# Mutating a minibinder against a TonB C-terminal domain protein

The target was a TonB C-terminal domain-containing protein from Sphaerotilaceae.

Target sequence: MIPPAPVPAPAPLLGVNGLPLPKTPRTAAELRQQAAERMVAANPTHSYMGKPQDILLAIPVLEVELHADGSIKRINVLRRPGQAPETLQIAIEALHRAAPFGDVSHLPTPWTFIETFLFNDDRKFKPRTLDGG

Starting minibinder: NKKLLKAFKKRMKKEKKALIKEAKKEVKNPNRREAAITVIRYLLSNLYARLVRALGMSPKAQKKLFKKGLKAIKKSVKKMLKQIKKLEAQ

A model of the two together, with the target as the first chain:
Amino acid sequence: MIPPAPVPAPAPLLGVNGLPLPKTPRTAAELRQQAAERMVAANPTHSYMGKPQDILLAIPVLEVELHADGSIKRINVLRRPGQAPETLQIAIEALHRAAPFGDVSHLPTPWTFIETFLFNDDRKFKPRTLDGG
Amino acid sequence: NKKLLKAFKKRMKKEKKALIKEAKKEVKNPNRREAAITVIRYLLSNLYARLVRALGMSPKAQKKLFKKGLKAIKKSVKKMLKQIKKLEAQ
């Protein structure tokens, strides 16, 4: 007496980074929000979500240019950290781990977003987009 | 310590001027404006905290002074936003 196995709900599709595939953002603001969320989710050992320190270790600013499918085309360094130069590479690697950021083909060009990385003393970042929200 | 506070205020004004000059460079690229304002807010906070520590006050006095300075920094950032919006309207 073996009942038929229930048909399981479809599992969410996972990308190579272990995250669900990104949703298609409807606006530039949704793109920025999803990108920031994905950066934290893809980088649990190098990110935090609590209140930023009043005195930050480093504040690199990166601009990310995207292909239509939301994969990274180019990363432009808008501001280098004033100290702890390794935080720049940590931020760049965090972007690559979080990509892709969702299909942007329907949004106005250029397909870009900018993120400010709020690094604490432990060399973990919080994206400004998720702060204070 | 009146002399140290005066020196700090002078330095804060100088650094604010430099950050406003940098933010004006970003007016030509509206996609960068929010990032520049965010950086300025945190750079001013970092600078102020470092200068407050340099004053050598008790921890309690430092916390009080820092809290007051954060309020002033928020006002300064609002003023910068107003100036940038005026430049954009021209």

All structures and binding outcomes here were computer predictions, not measurements.

## Round 1: Glu22→Pro and Val39→Ile

Applied to the starting binder, our first template, Glu22→Pro and Val39→Ile yielded about the same predicted binding. Position 22, in helix 1, had no steady target contact with either side chain. In helix 2, Val39 had rested against the target's Arg79, and the larger Ile39 also reached target Ile59 and Val61. Meanwhile, binder Arg32 lost touch with target Ile114, perhaps offsetting that gain. The template stayed as it was.

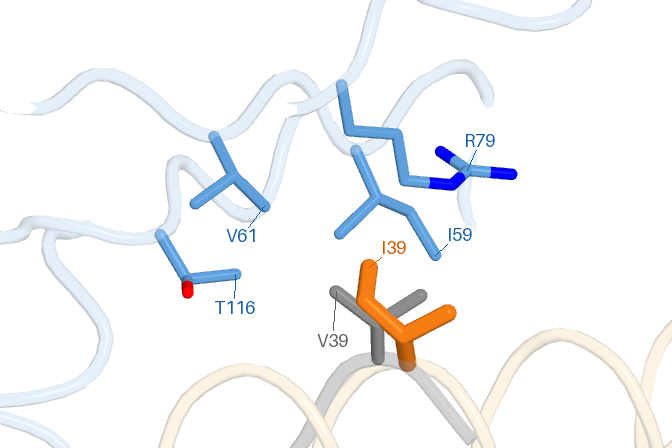
Val39→Ile, with the old side chain in gray, the new one in orange, and target Ile59, Val61, Arg79 and Thr116 in blue. Throughout, dashed lines are the polar contacts of just the one model drawn; the discussion ignores those that don't recur across predictions.

## Round 2: Arg11→Gln and Glu22→Gln

With Arg11→Gln and Glu22→Gln, predicted binding moved sharply upward. Neither helix 1 position held a steady target contact before or after, so the effect was probably indirect. Along helix 2, Ala35 gained packing against target Ile114, Val39 against target Val61, and Tyr42 against target Arg128, while Glu34 lost its salt bridge to that arginine. Removing the charges may have let the binder settle differently, though neither mutation could be credited alone. Both entered the template.

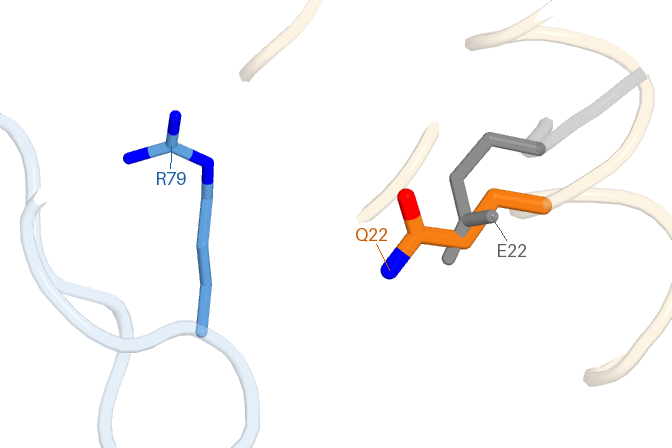
Glu22→Gln, shown with target Arg79.

## Round 3: Leu44→Phe and Lys68→Arg

The binder carrying Leu44→Phe and Lys68→Arg was predicted to underperform the template by a wide margin. Neither position steadily touched the target, yet the packing just gained by binder Ala35, Val39 and Tyr42 disappeared. New contacts from binder Asn31 to the target's Arg32 and Ile114 apparently did not compensate. The bulkier phenylalanine may have disturbed how the binder's helices fitted together. Both mutations were dropped.

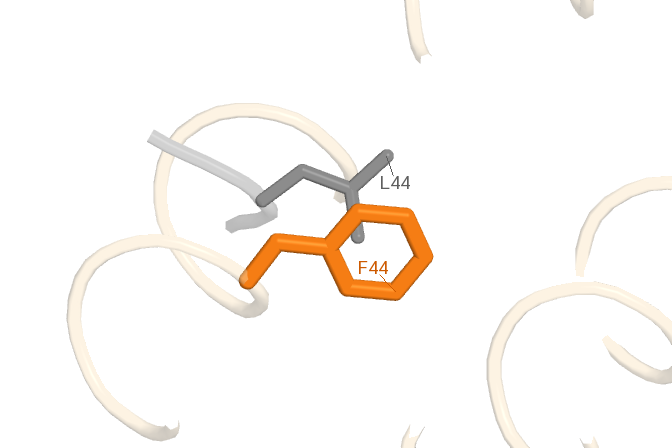
Leu44→Phe, with no target residue near enough to draw.

## Round 4: Arg41→Lys and Lys68→Arg

For predicted binding, Arg41→Lys with Lys68→Arg was harmful. Arg41 had donated a hydrogen bond to the backbone of target Gly133, whereas Lys41 found no steady partner. Lysine kept the charge but lacked arginine's reach and broad hydrogen-bonding tip, a plausible reason for the loss. Arg68 again made no lasting contact, although it could have contributed to both setbacks. The template was unchanged.

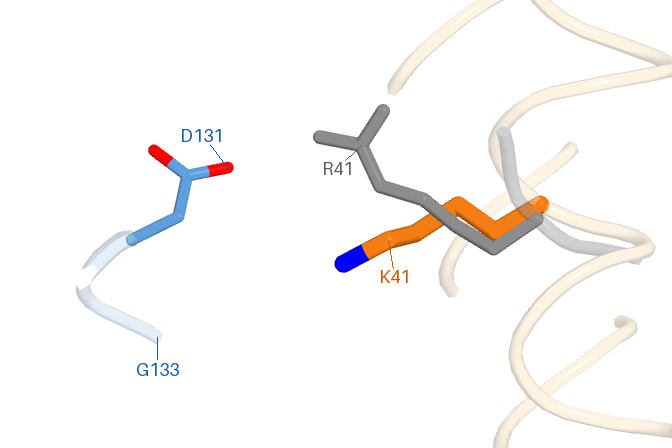
Arg41→Lys, shown with target Asp131 and Gly133.

## Round 5: Leu43→Asp and Ala49→Val

Comparing Leu43→Asp and Ala49→Val with the template gave a large predicted advantage to the template. Leu43 had packed against target Arg79, and Asp43 formed a salt bridge with it instead. Val49 kept alanine's contact with target Ile55 but lost target Asp54, and binder Arg41 lost its backbone hydrogen bond. A salt bridge does not always repay the cost of stripping water from a charge, and branched valine suits a helix less well than alanine. Either could have mattered, and neither was kept.

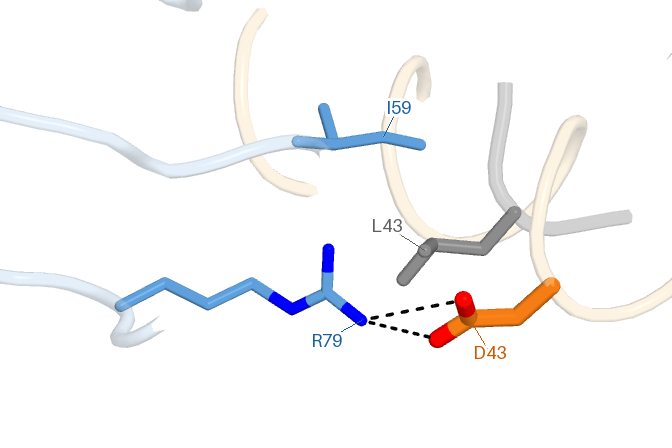
Leu43→Asp beside target Ile59 and Arg79.

## Round 6: Thr38→Val, Val39→Thr and Leu43→Ile

Together, Thr38→Val, Val39→Thr and Leu43→Ile yielded a binder predicted to hold the target more tightly. Positions 38 and 43 kept their respective target partners, Arg128 and Arg79. Thr39 stayed against target Val61 but traded Arg79 for target Thr116, packing against it and making a hydrogen bond that valine's side chain could not. Binder Tyr42 also gained contact with target Asp131, while binder Lys74 lost a hydrogen bond to the backbone of target Gly133. All three mutations were carried forward.

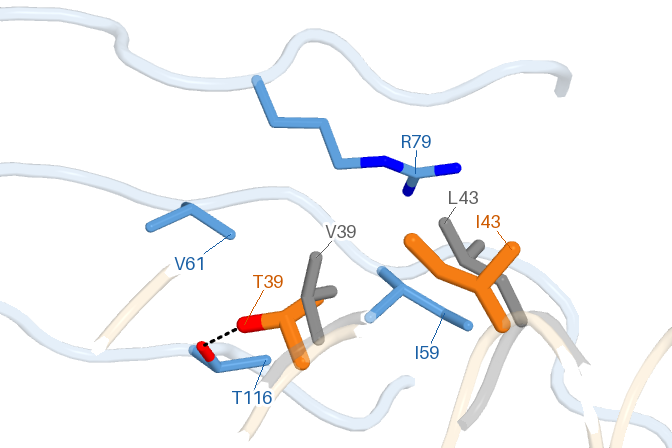
Val39→Thr and Leu43→Ile with target Ile59, Val61, Arg79 and Thr116.

## Round 7: Val38→Thr and Ile43→Leu

The reversions Val38→Thr and Ile43→Leu sent predicted binding downward. Thr39 remained, so it could not explain the whole previous gain by itself. The contacts offered little explanation: Thr38 still met target Arg128, and Leu43 even added target Ile59 to its Arg79 contact. Perhaps a nonpolar residue at 38 better suited the arginine's hydrocarbon stem, or isoleucine's shape fitted better at 43. Val38 and Ile43 stayed.

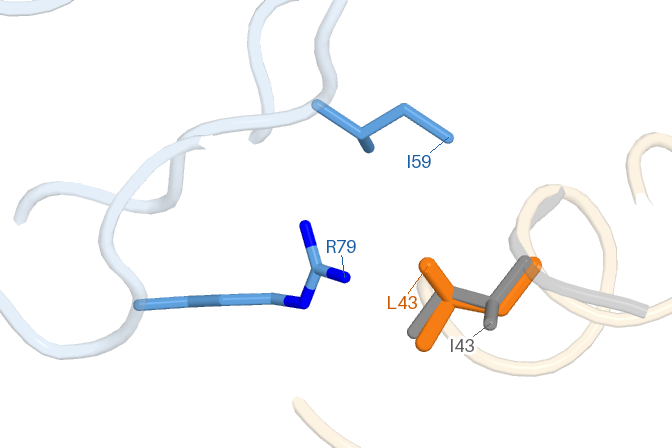
Ile43→Leu beside target Ile59 and Arg79.

## Round 8: Val38→Ile and Asn46→Ile

With Val38→Ile and Asn46→Ile, the binder fell far short of the template in predicted binding. Ile38 preserved the contact with target Arg128. Asn46 had nestled against target Ile55, Leu56 and Ile59 while hydrogen bonding to the Leu56 backbone, and Ile46 lost both that bond and Ile55. Binder Thr39 and Tyr42 also shed some packing. Even a greasy loop has polar backbone groups, and leaving one without a partner was a likely cost. The pair was discarded.

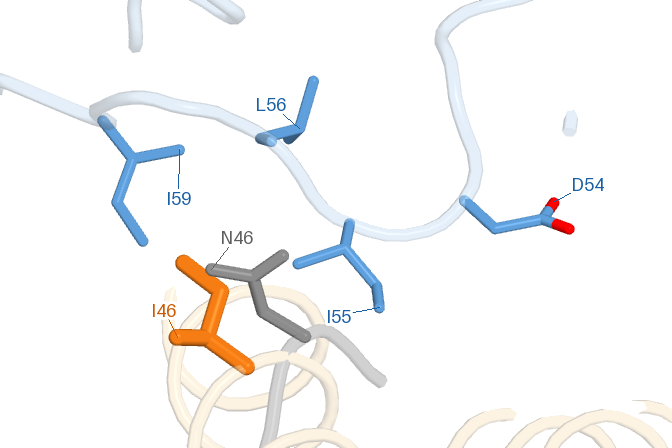
Asn46→Ile with target Asp54, Ile55, Leu56 and Ile59.

## Round 9: Val38→Thr, Arg53→Phe and Phe66→Tyr

The combination of Val38→Thr, Arg53→Phe and Phe66→Tyr was detrimental to modelled binding. Thr38 still lay against target Arg128, Phe53 kept target Ile55 and added target Asp54, and Tyr66, in helix 3, met Asp54 as phenylalanine had. Lost contacts therefore did not explain the result. Removing a positive charge near the aspartate may have hurt, as may the return of polar Thr38. The template stood.

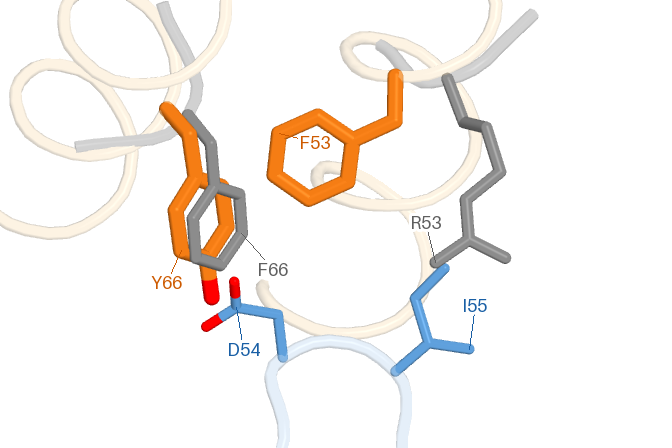
Arg53→Phe and Phe66→Tyr with target Asp54 and Ile55.

## Round 10: Asn31→Ser, Ala49→Pro and Phe66→Leu

Against the variant with Asn31→Ser, Ala49→Pro and Phe66→Leu, the template held a large predicted advantage. Asn31 had grazed target Thr112 and Ile114, and Ser31 grazed only the latter. Pro49 lost target Asp54, Leu66 merely brushed it, and binder Arg53 let go of target Ile55. Proline tends to kink helices, making it a reasonable suspect within helix 2. A new salt bridge from binder Arg41 to target Asp131 did not rescue the variant, which was set aside.

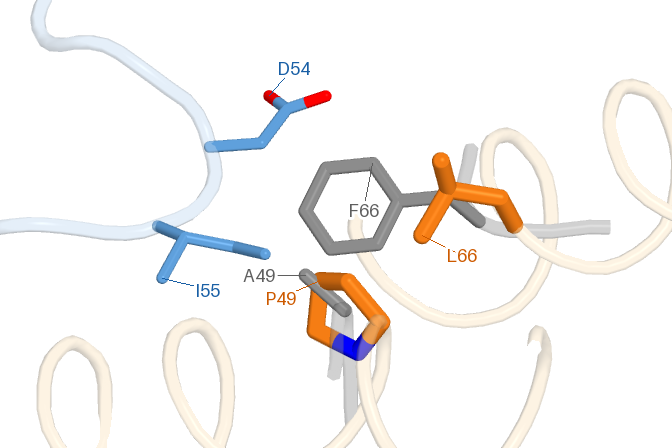
Ala49→Pro and Phe66→Leu with target Asp54 and Ile55.

## Round 11: Ile43→Ala and Phe66→Tyr

Introducing Ile43→Ala and Phe66→Tyr yielded a much looser binder in the prediction. Where Ile43 had leaned on target Arg79, the small alanine only skimmed it and target Ile59. Binder Thr39 lost its packing and hydrogen bond with target Thr116, while binder Glu15 gained a salt bridge to Arg79. Too little bulk at 43 may have unsettled this region. Tyr66 kept target Asp54 but had now appeared in two losing variants, so it remained a suspect too. Neither mutation was retained.

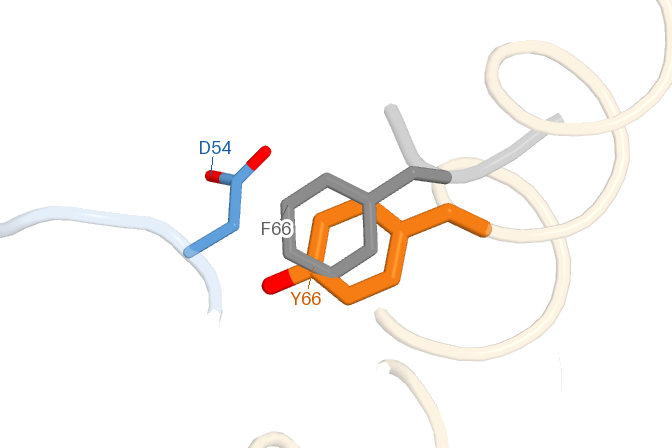
Phe66→Tyr beside target Asp54.

## Round 12: Asn31→Lys and Val38→Ile

After Asn31→Lys and Val38→Ile, the direction of predicted binding was upward. Asn31 had hardly reached target Thr112, but the longer lysine hydrogen bonded to both its backbone and its side chain. Ile38 stayed against target Arg128. Helix 3 also engaged: Ser76 hydrogen bonded to target Arg79, Met80 packed against it, and Gln83 bonded to the backbone of target Val77. These gains apparently outweighed some packing lost by binder Arg32, Thr39 and Tyr42.

Both mutations joined the template. The presence of Ile38 here also pointed to Asn46→Ile as the likelier problem in round 8.

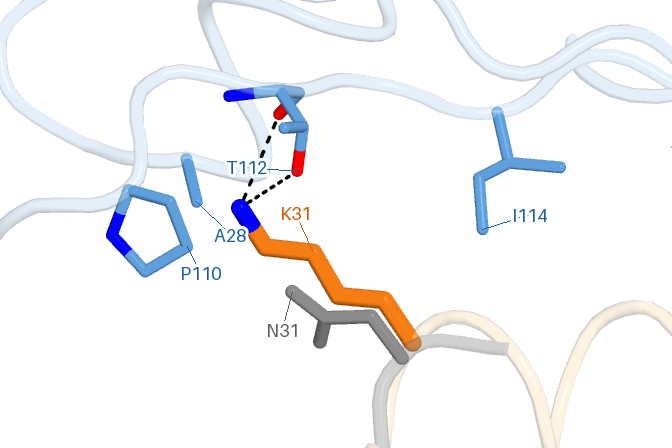
Asn31→Lys with target Ala28, Pro110, Thr112 and Ile114.

## Round 13: Ile43→Tyr and Leu87→Thr

The binder with Ile43→Tyr and Leu87→Thr underperformed the template in computed binding. Tyr43 kept the packing against target Arg79 and added a hydrogen bond, while Thr87 retained target Asn76 and added target Leu78. However, binder Thr39 lost target Val61 and Thr116. The large ring may have fitted awkwardly, or threonine may have weakened helix 3, but the contacts did not settle the cause. The template was kept.

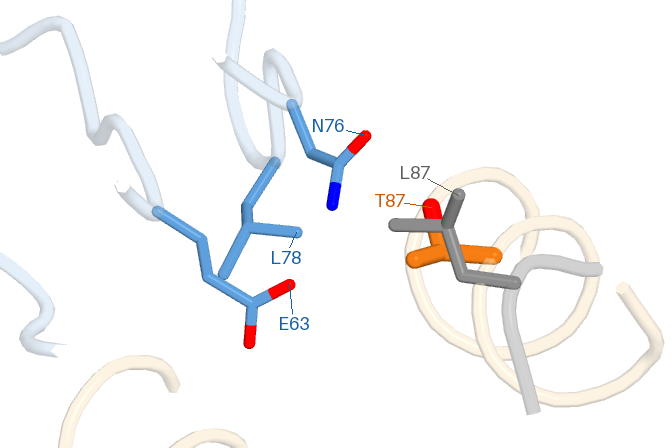
Leu87→Thr with target Glu63, Asn76 and Leu78.

## Round 14: Ile38→Trp and Ser76→Trp

For predicted binding, Ile38→Trp with Ser76→Trp was very damaging, and the binder adopted a different pose. Trp38 reached beyond target Arg128 to target Ile59 and Leu118, while Trp76 lost serine's hydrogen bond to target Arg79 and found no steady replacement. One or both rings were probably too large for the earlier arrangement. Neither was carried forward.

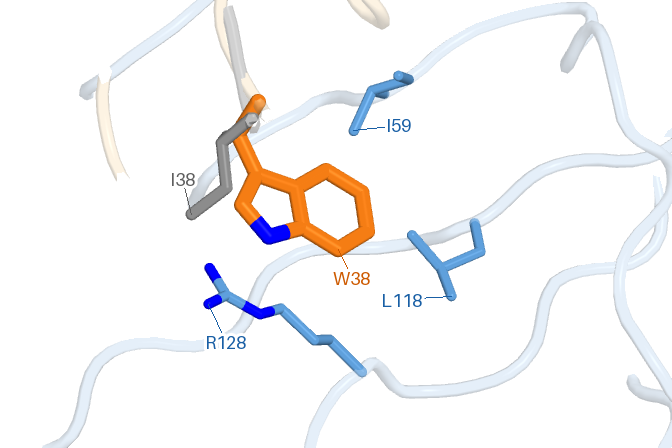
Ile38→Trp with target Ile59, Leu118 and Arg128, the old binder overlaid on the new pose.

## Round 15: Ile38→Leu and Leu87→Val

Setting Ile38→Leu and Leu87→Val against the template produced a predicted tie. Leu38 still packed against target Arg128, and Val87 touched target Leu78 as well as Asn76, suggesting that both sites accepted similar aliphatic side chains. The hydrogen bonds from binder Thr39 to target Thr116 and from binder Tyr42 to target Asp131 vanished, possibly balanced by new packing from the same binder residues. The template remained.

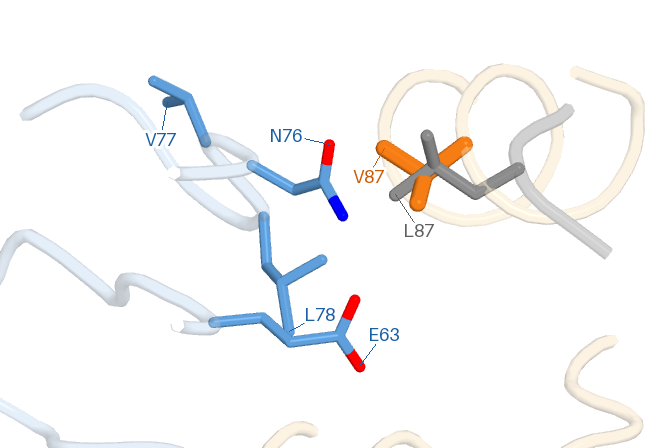
Leu87→Val with target Glu63, Asn76, Val77 and Leu78.

## Round 16: Ile43→Val, Arg50→Asp and Arg53→Met

Applying Ile43→Val, Arg50→Asp and Arg53→Met yielded a binder predicted to match the template. Val43 only brushed target Ile59 and Arg79, much as alanine had, so lighter contact there was not always costly. Asp50 kept target Ile55 despite the charge reversal, and Met53 touched it more faintly than arginine had. Neither positive charge seemed essential, though new packing between binder Met80 and target Val61 may have compensated. The template did not change.

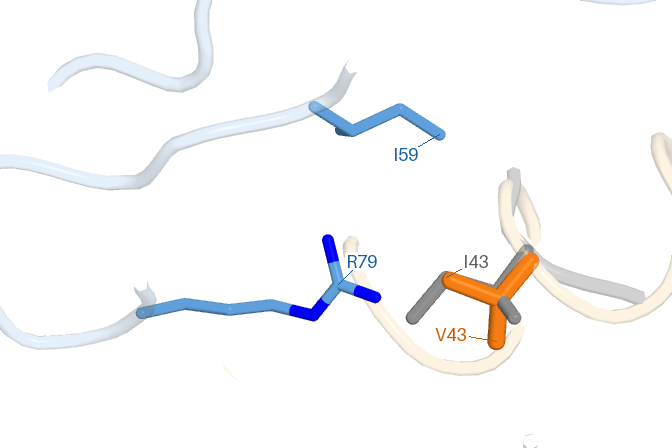
Ile43→Val beside target Ile59 and Arg79.

## Round 17: Val27→Ile, Arg32→Tyr and Arg50→Glu

With Val27→Ile, Arg32→Tyr and Arg50→Glu, predicted binding showed no clear movement. Loop position 27 had no steady target contact either way. Tyr32 exchanged arginine's salt bridge to target Glu63 for a hydrogen bond, kept target Ile114, and added packing against target Glu63 and Leu78. Glu50 still met target Ile55. Contacts lost by binder Thr39 and Ile43 may have cancelled any gain, and the mutations were not adopted.

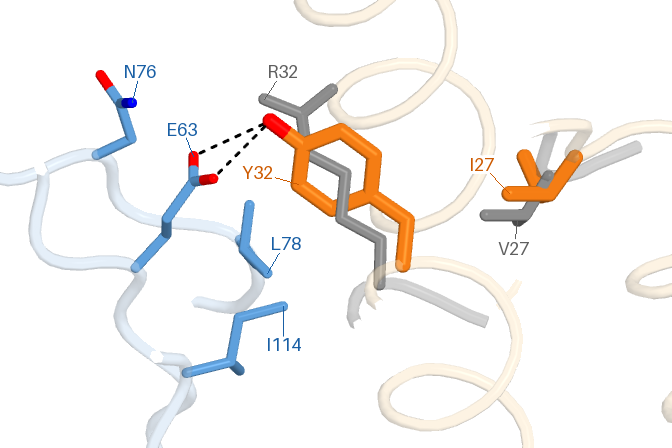
Arg32→Tyr and Val27→Ile with target Glu63, Asn76, Leu78 and Ile114.

## Round 18: Arg32→Tyr and Arg50→Glu

With just Arg32→Tyr and Arg50→Glu, the binder was predicted to perform like the template. Both residues repeated their contacts from the previous round, suggesting that Val27→Ile had mattered little. Binder Lys31 lost its bond to the backbone of target Thr112 but gained a salt bridge to target Glu63. Binder Thr39 again lost its hydrogen bond without a net penalty. The template was retained.

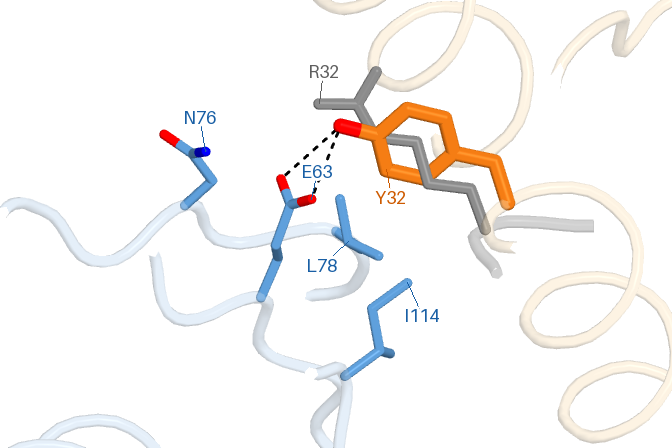
Arg32→Tyr with target Glu63, Asn76, Leu78 and Ile114.

## The final design

The best design came from round 12 and was predicted to bind far better than the start, with a confidently modelled interface. Its net mutations were Arg11→Gln, Glu22→Gln, Asn31→Lys, Thr38→Ile, Val39→Thr and Leu43→Ile.

Final sequence: NKKLLKAFKKQMKKEKKALIKQAKKEVKNPKRREAAIITIRYILSNLYARLVRALGMSPKAQKKLFKKGLKAIKKSVKKMLKQIKKLEAQ

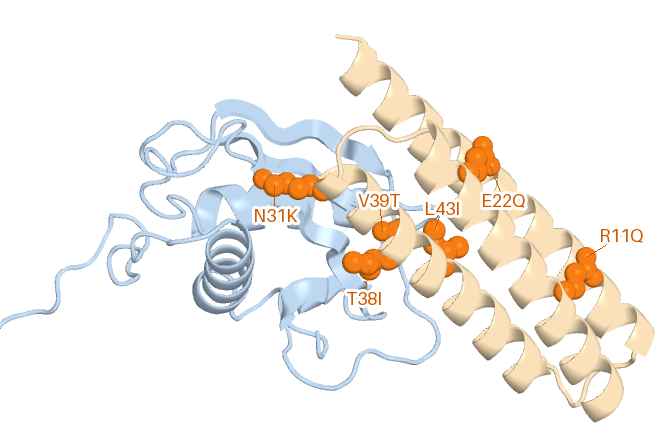
The final complex, with the target in pale blue, the binder in pale orange, and side chains that differ from the start as orange spheres.

## What this target wants from a binder

The predictions favored an interface carried by helix 2, with polar groups placed to meet the target's backbone: a long lysine at 31 for target Thr112, and asparagine at 46 for target Leu56. Between them, they favored medium-sized aliphatic residues against the target's arginines, with isoleucine or leucine at 38 for Arg128 and isoleucine or valine at 43 for Arg79. Binder Tyr42 lay against target Leu118 and Arg128, while the small Ala35 and Ala49 sat against target Ile114 and Ile55, respectively. Binder Thr39 bonded to target Thr116, although several equivalent variants managed without that bond.

Helix 3 supported this core, with Ser76, Met80, Gln83, Ile84 and Leu87 covering the target strand from Asn76 to Arg79. The glutamine pair at binder positions 11 and 22 was strongly favored despite making no steady contact. Position 32 accepted arginine or tyrosine opposite target Glu63, and position 50 accepted either charge.

The predictions disfavored variants with tryptophans at 38 and 76, a return to threonine at 38, aspartate, alanine or tyrosine at 43, isoleucine at 46, or valine or proline at 49. The same held for binder Lys41, Phe44, Tyr66 and Arg68. Each of these came with other mutations, so they are cautions drawn from combinations and not verdicts on single residues.